# Tuning a minibinder against a Mesorhizobium DUF982 protein

The target is a DUF982 domain-containing protein from an unclassified Mesorhizobium.

Target sequence: MSAYLLNVDRNAFAKVFAADRNAVGISGLPETPFETAEEAFKAAVAMRDTGDHPLVRVWVEGAGMVDFPQIEELLEYWTNNPE

Starting minibinder: NYGFEADLTGLNKYSIVEILRELQNALLRIVREEGGEVVEEAKEDARAFAEKVKEALREEYRDDPRLFSELASMVEHLLEVIKYALEEVKKELQ

This is the structural model for those sequences.
């Protein structure tokens, strides 16, 4: 795993950003807050997997915007390295 | 640009959404009227406007860099949503 990914705090406040495939473009506030980045990443994977949400990303406090595939890489790392 | 203007004072996350949604609707109307050939120009105009929004945010929140970073990230995300919408309309016109 890339060293820069280790700077993302799994317990930091985060927001999932997404769009709605069934809307033409911007349909409202694009963010959903989560208490931790790990929770946000799990939600982001679930949203991506529904096929209903293009452009799923996670903003993490202290790290900024995180995209796929880094979301999956970090989540796998955290799963294999419990705190 | 296509004549889109907005008041960029007192921005917050809700007004950013509304302003960028208005830009999106104006650009989509132009693409539907003029054809898919103008989509790349519309994307350039959207980027230019997004940069103006971020510049206004930088000035308003110069004493709160965390909030600036969060709102600027939202602007960047919404720009990508606009670009996605423009491409979808281009596909419909083909």

Every structure and binding outcome here is a computed prediction, with no experimental measurement behind it.

## Helix 3 and the surface around the target's R57

Step 1 is E80D, in the binder's helix 3, where the glutamate rests against the target's R57. The predicted verdict is affinity-enhancing. D80 forms a salt bridge with that arginine, and the binder's Y14 and H77 pack on the target's L29 and R57, respectively. The shorter side chain may place its charge better in this setting. This design becomes the reference, the best so far, on which new mutations are built and judged.

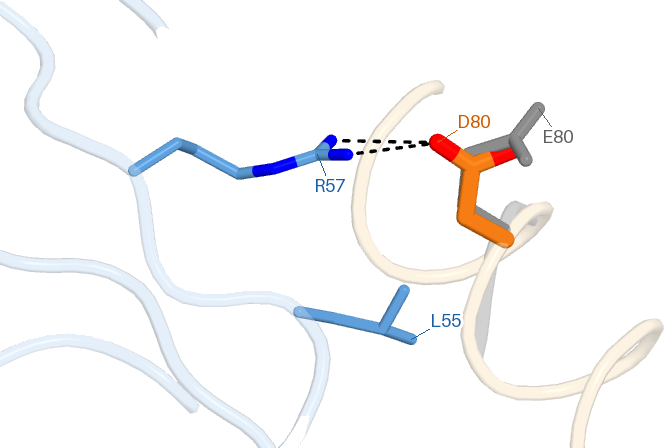
E80D beside the target's L55 and R57, with the old side chain in gray, the new one in orange and target residues in blue. Here and below, any dashes link polar atoms that lie close in one sampled model; the text counts only contacts that most of the models share.

Step 2 is E37G/H77F. E37, in helix 2, has no lasting contact with the target. H77 lies against the target's F17, A18, P30, L55 and R57 and hydrogen bonds to the A18 backbone. Compared with the reference, the pair is predicted to enhance affinity. F77 keeps the same neighbors without the hydrogen bond, while G37 stays off the interface. A nonpolar ring plausibly suits this largely hydrophobic patch, though neither mutation is tested alone. Both carry forward into the new reference.

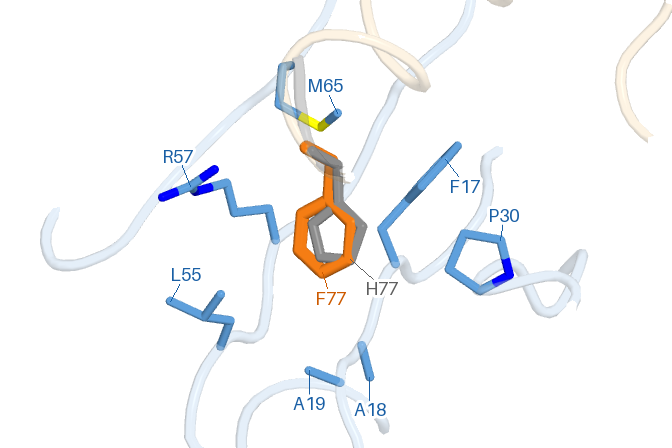
H77F among the target's F17, A18, A19, P30, L55 and R57.

## Along the length of helix 3

Step 3 is S73A/A85R. S73 grazes the target's W59 and M65, and A85 only brushes its V24 and G25. In the model, the variant performs on par with the reference. A73 settles against the target's W59 and R85 against its G25, but these contacts may be too peripheral to matter. Neither mutation is kept.

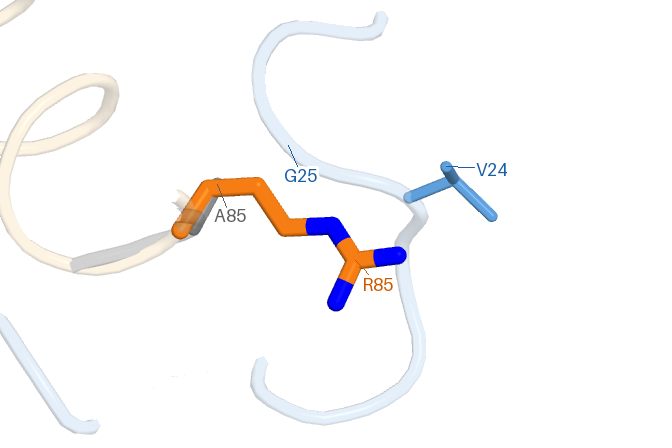
A85R next to the target's V24 and G25.

Step 4 takes A85R alone, again replacing the alanine that skims the target's V24 and G25. After this mutation, the binder is expected to match the reference in affinity. R85 reaches G25, while the binder's Q24 loses its hydrogen bond to the target's V24 backbone. The arginine finds no charged partner, which may be why it adds nothing. A85 stays.

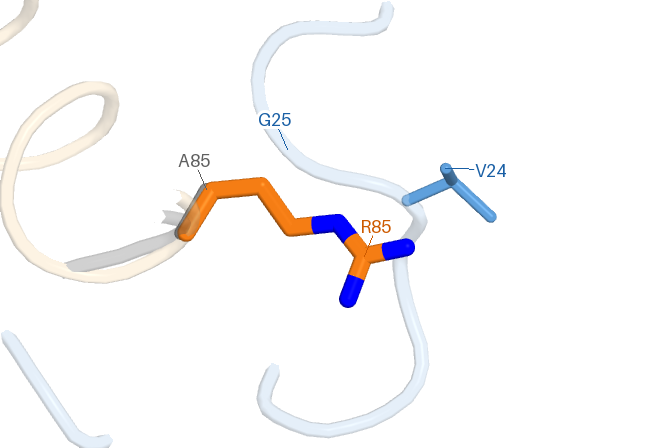
A85R on its own, with the target's V24 and G25.

Step 5 is L78Y/D80W. L78 sits on the target's I26 and P30, and D80 holds the salt bridge to its R57. The model suggests that the pair leaves affinity far lower than before. Y78 keeps the leucine's partners and hydrogen bonds to the target's G28 backbone, while W80 spreads over its L55, V56 and R57. The salt bridge disappears, as does the hydrogen bond from the binder's Y84 to the target's R21. The large rings may be hard to accommodate despite their added contacts, but the blame cannot be divided. Both are discarded.

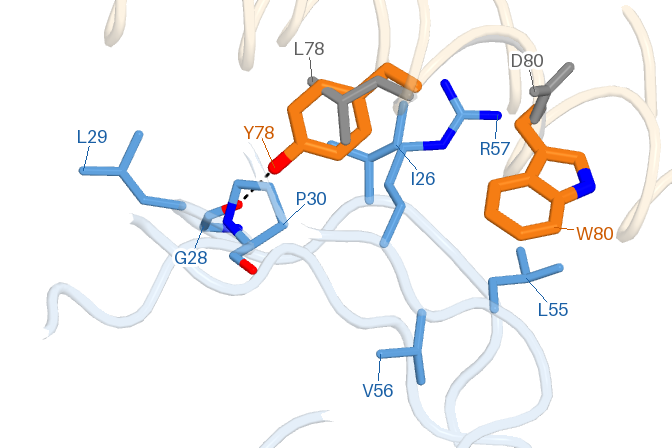
L78Y/D80W with the target's I26, G28, P30, L55, V56 and R57.

Step 6 isolates S73A, at the serine in glancing contact with the target's W59 and M65. The computed call is affinity-neutral. A73 packs on W59, as it did alongside R85. Trading one small side chain for another probably changes too little to register, and the reference keeps S73.

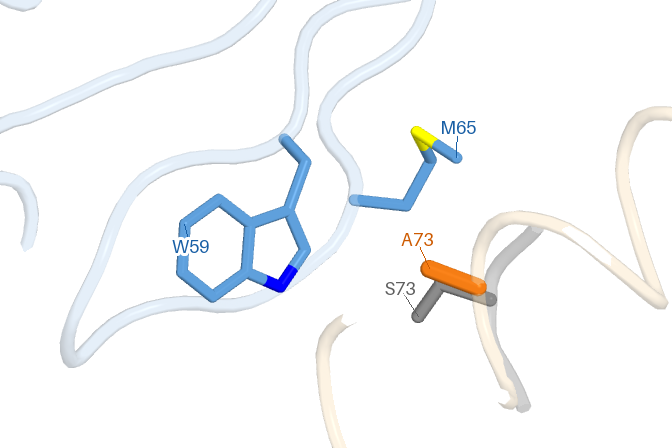
S73A near the target's W59 and M65.

Step 7 is E70N/S73T. E70 lies against the target's K15 and W59 and forms a salt bridge with K15, though it is also near the like-charged E31. S73 just reaches the target's W59 and M65. Relative to the reference, the pair is predicted to reduce affinity sharply. The binder shifts its pose: N70 hydrogen bonds to the target's G62 backbone and T73 to its M65 backbone, while the binder's K13 loses the target's L29 and E31. The E70 salt bridge may help hold the helix in place, although the branched threonine could also contribute. The pair is dropped.

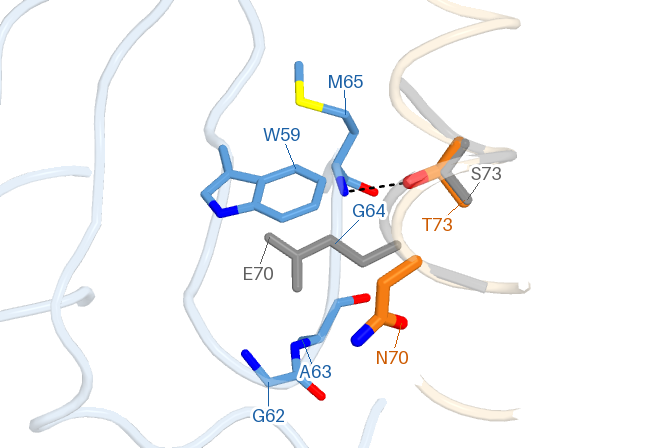
E70N/S73T with the target's W59, G62, A63, G64 and M65, the old binder overlaid on the new pose.

## The target's V24 loop and the F17 and P30 patch

Step 8 is L28V in helix 1, where the leucine makes only faint contact with the target's V24. The variant is predicted to perform as well as the reference. V28 has no persistent target contact, which suggests the leucine was contributing little. The mutation is not adopted.

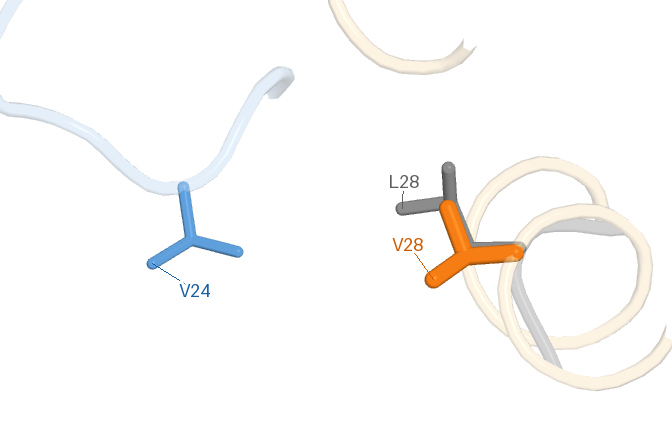
L28V beside the target's V24.

Step 9 is M74I/Y84V. M74 nestles against the target's F17 and P30, while Y84 touches its P54 and hydrogen bonds to its R21. After these mutations, the binder shows a predicted loss in affinity. I74 keeps F17 but loses P30, and V84 exchanges the tyrosine's contacts for the target's L55. A branched isoleucine may fit this surface less well than a flexible methionine, though the pair does not separate the two effects. The reference stands.

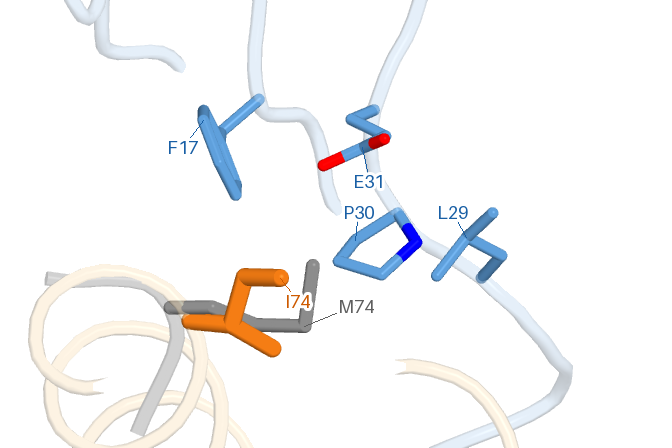
M74I with the target's F17, L29, P30 and E31.

Step 10 is L28Y, putting a ring in place of the leucine that brushes the target's V24. The model suggests that affinity stays where it was. Y28 does pack on V24, but the binder's Q24 loses its hydrogen bond to that residue's backbone. With both a smaller and a larger residue tolerated, position 28 looks marginal to the interface. L28 remains.

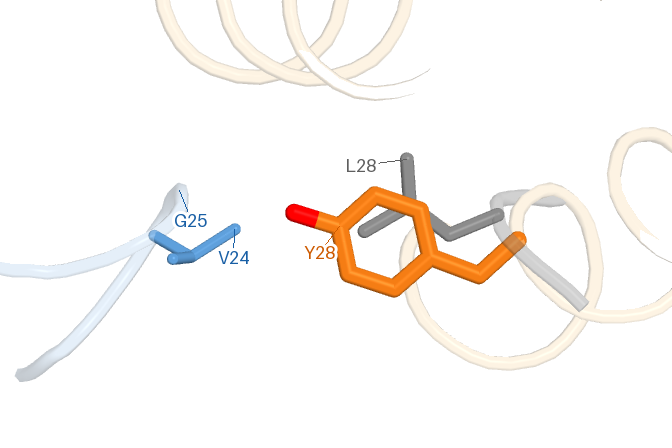
L28Y against the target's V24 and G25.

## The middle and ends of helix 3

Step 11 is D80E, restoring the original glutamate where the aspartate pairs with the target's R57. The prediction reads affinity-neutral. E80 loses the salt bridge and merely grazes the target's L55. This tempers step 1: the aspartate's advantage does not show once G37 and F77 are present, and the contacts do not explain why. D80 is retained, but its salt bridge appears optional.

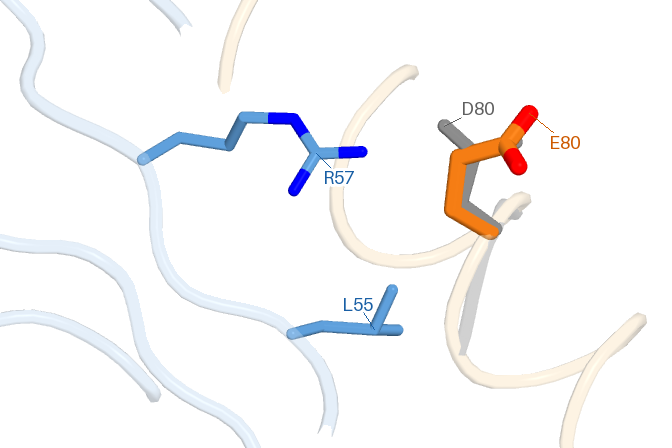
D80E with the target's L55 and R57.

Step 12 is R66E/F77M. R66 forms a salt bridge with the target's E61, and F77 covers its F17, A18, P30, L55 and R57. Compared with the reference, the pair is predicted to reduce affinity. E66 hydrogen bonds to the target's G62 backbone but now faces a like charge in E61. M77 keeps most of the ring's neighbors, gaining the target's A19 and losing R57. Charge repulsion, the missing ring or both could be responsible, and neither mutation goes forward.

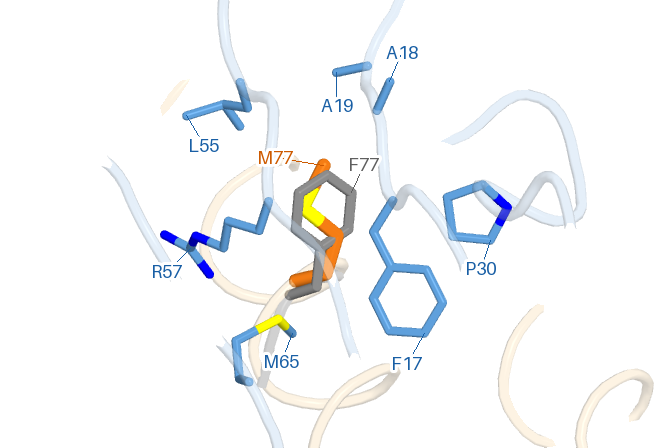
F77M among the target's F17, A18, A19, P30, L55 and R57.

Step 13 is K83I, at a helix 3 lysine with no regular target partner. In the prediction, the variant performs level with the reference. I83 finds no partner either, so the added hydrophobic surface presumably has nothing on the target to bury against. K83 stays.

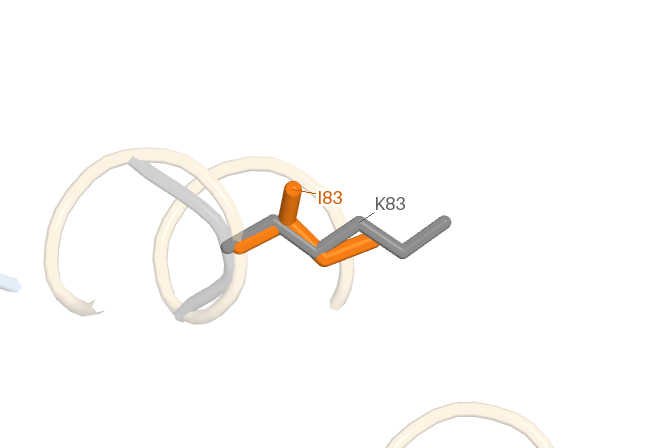
K83I, with no target residue near enough to draw.

## Contacts across helices 1 and 3

Step 14 is K13N in helix 1. The lysine packs on the target's L29 and forms a salt bridge with its E31, but sits close to its positive K15. After the mutation, the binder is expected to show parity with the reference. N13 keeps L29 and hydrogen bonds to E31. Losing an attraction and a repulsion together may roughly balance out. The reference is unchanged.

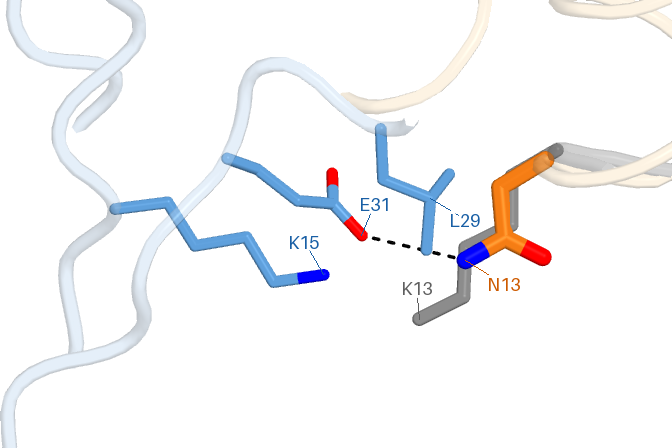
K13N near the target's K15, L29 and E31.

Step 15 is Q24L/M74F. The binder's Q24 lies along the target's G25 and I26 and hydrogen bonds to the backbone of its V24 and I26. M74 contacts the target's F17 and P30. The model suggests that the pair leaves affinity much lower than before. L24 cannot make those hydrogen bonds and keeps only G25. F74 adds the target's L29, yet the binder's V17 comes off the target's G28 and L29, and its L78 comes off P30. The rigid ring may be wedging that loop away, although the leucine could share the blame. Both are set aside.

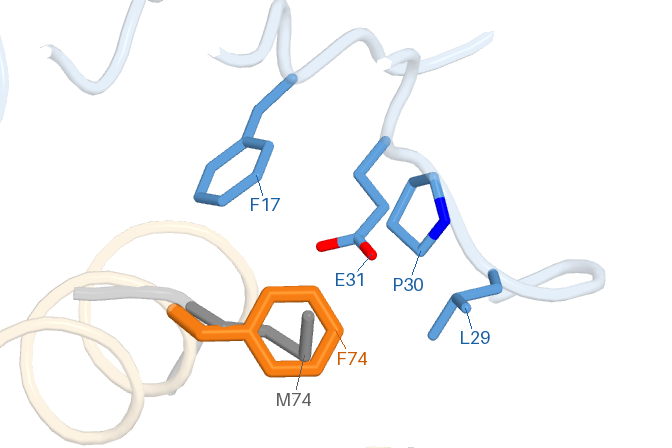
M74F with the target's F17, L29, P30 and E31.

Step 16 is Y84D, replacing the tyrosine that touches the target's P54 and hydrogen bonds to its R21. The modelled result is affinity-neutral. D84 gives up the hydrogen bond and only skims P54. The tyrosine thus seems dispensable, which points toward M74I as the likelier problem in step 9, without proving it. Y84 is left in place.

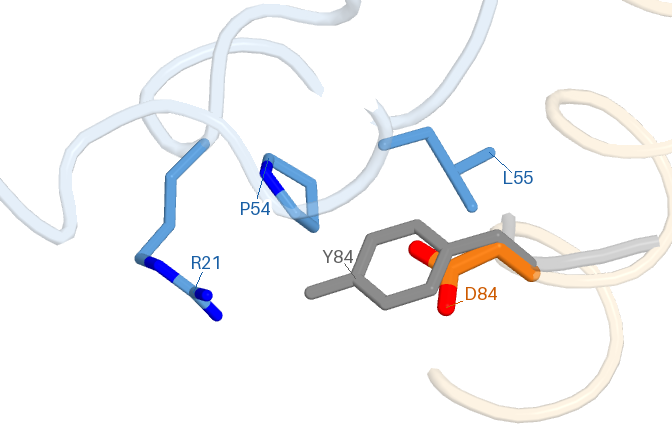
Y84D beside the target's R21, P54 and L55.

Step 17 is Q24S/D80E. Q24 hydrogen bonds to the target's V24 and I26 backbone, and D80 pairs with its R57. Set against the reference, the combination is predicted to preserve affinity. S24 hardly reaches the target's G25 and I26, and E80 again just brushes its L55. These polar contacts appear expendable, so the lost hydrogen bonds alone are unlikely to explain step 15. Neither mutation is taken up.

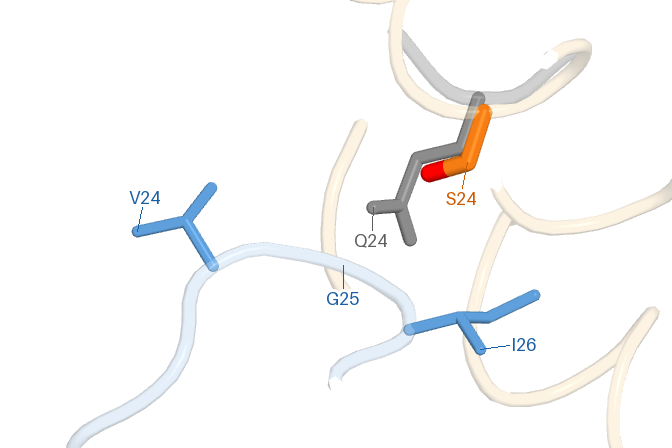
Q24S with the target's V24, G25 and I26.

Step 18 is V81I, at a valine surrounded by the target's A19, G25, I26 and L55. The variant is computed to perform on par with the reference. I81 keeps those neighbors except L55. The site seems to accept a slightly larger aliphatic side chain without rewarding it, and V81 stays.

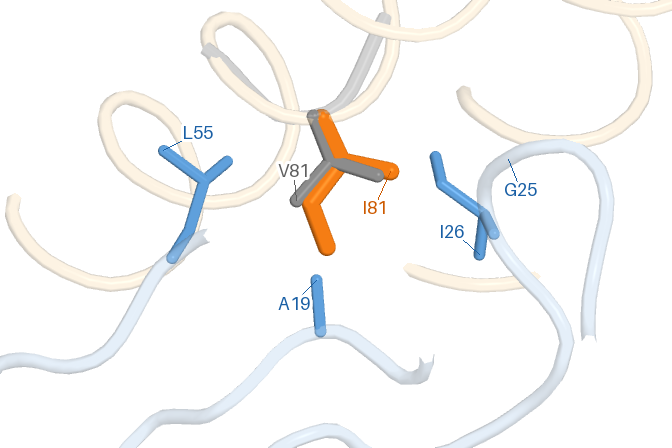
V81I among the target's A19, G25, I26 and L55.

Step 19 is E70W, at the glutamate that lies on the target's W59 and forms a salt bridge with its K15. After this mutation, the binder shows a predicted loss in affinity relative to the reference. W70 packs on the target's K15, E31 and W59, but has no charge to pair with the lysine. Together with step 7, this suggests that the acid matters here and that extra packing does not replace it. E70 is kept.

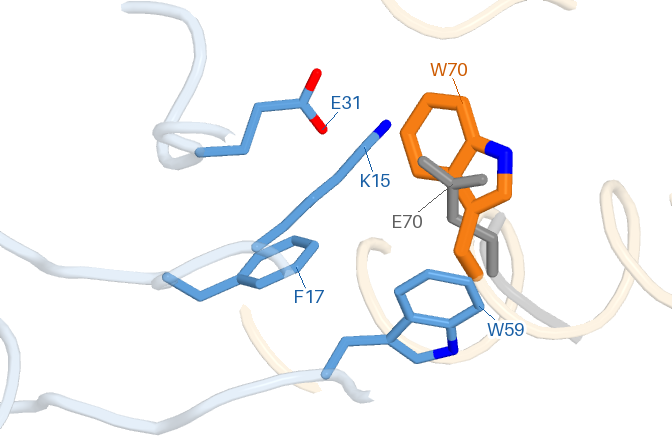
E70W against the target's K15, F17, E31 and W59.

## The whole interface

The best design is the reference from step 2, carrying E37G/H77F/E80D. It is predicted to bind far better than the starting minibinder, and its interface is modelled with confidence.

Final sequence: NYGFEADLTGLNKYSIVEILRELQNALLRIVREEGGGVVEEAKEDARAFAEKVKEALREEYRDDPRLFSELASMVEFLLDVIKYALEEVKKELQ

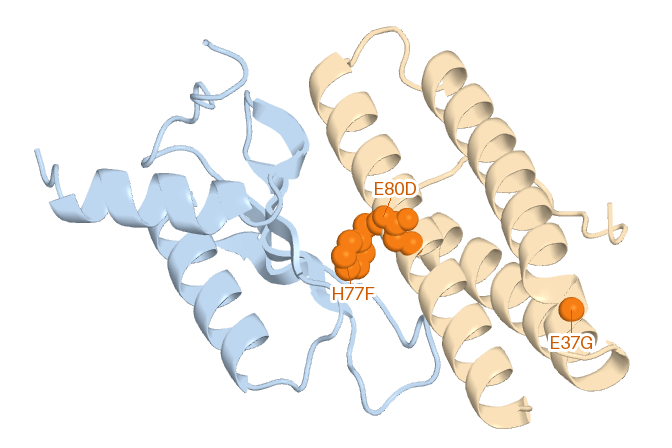
The final complex, with the target in pale blue, the binder in pale orange and the side chains that differ from the start as orange spheres.

The predictions favor a binder that lays a hydrophobic stripe of helix 3 across the target's F17, I26, P30 and L55. That means phenylalanine at 77, flexible methionine at 74, and aliphatic side chains at 78, 81 and 82, with valine or isoleucine serving at 81. The evidence for 74, 77 and 78 comes from paired mutations, and 82 is never varied. From helix 1, the binder's V17 and R21 pack on the target's loop from I26 to L29, though they too are untested.

Around that stripe, the predictions favor complementary charge. The clearest case is glutamate at 70, facing the target's K15. Arginine at 66, opposite the target's E61, also looks worth keeping. Aspartate at 80 pairs with the target's R57, but glutamate does about as well in the final design. Positions 13, 28, 73, 83, 84 and 85 each tolerate a substitution without predicted gain, and 24 accepts serine alongside E80.

What the predictions disfavor is removing the acid at 70 and, less certainly, placing an acid at 66, a branched residue at 74, or large rings at 74, 78 and 80. On this target, added bulk often makes new contacts without improving predicted affinity.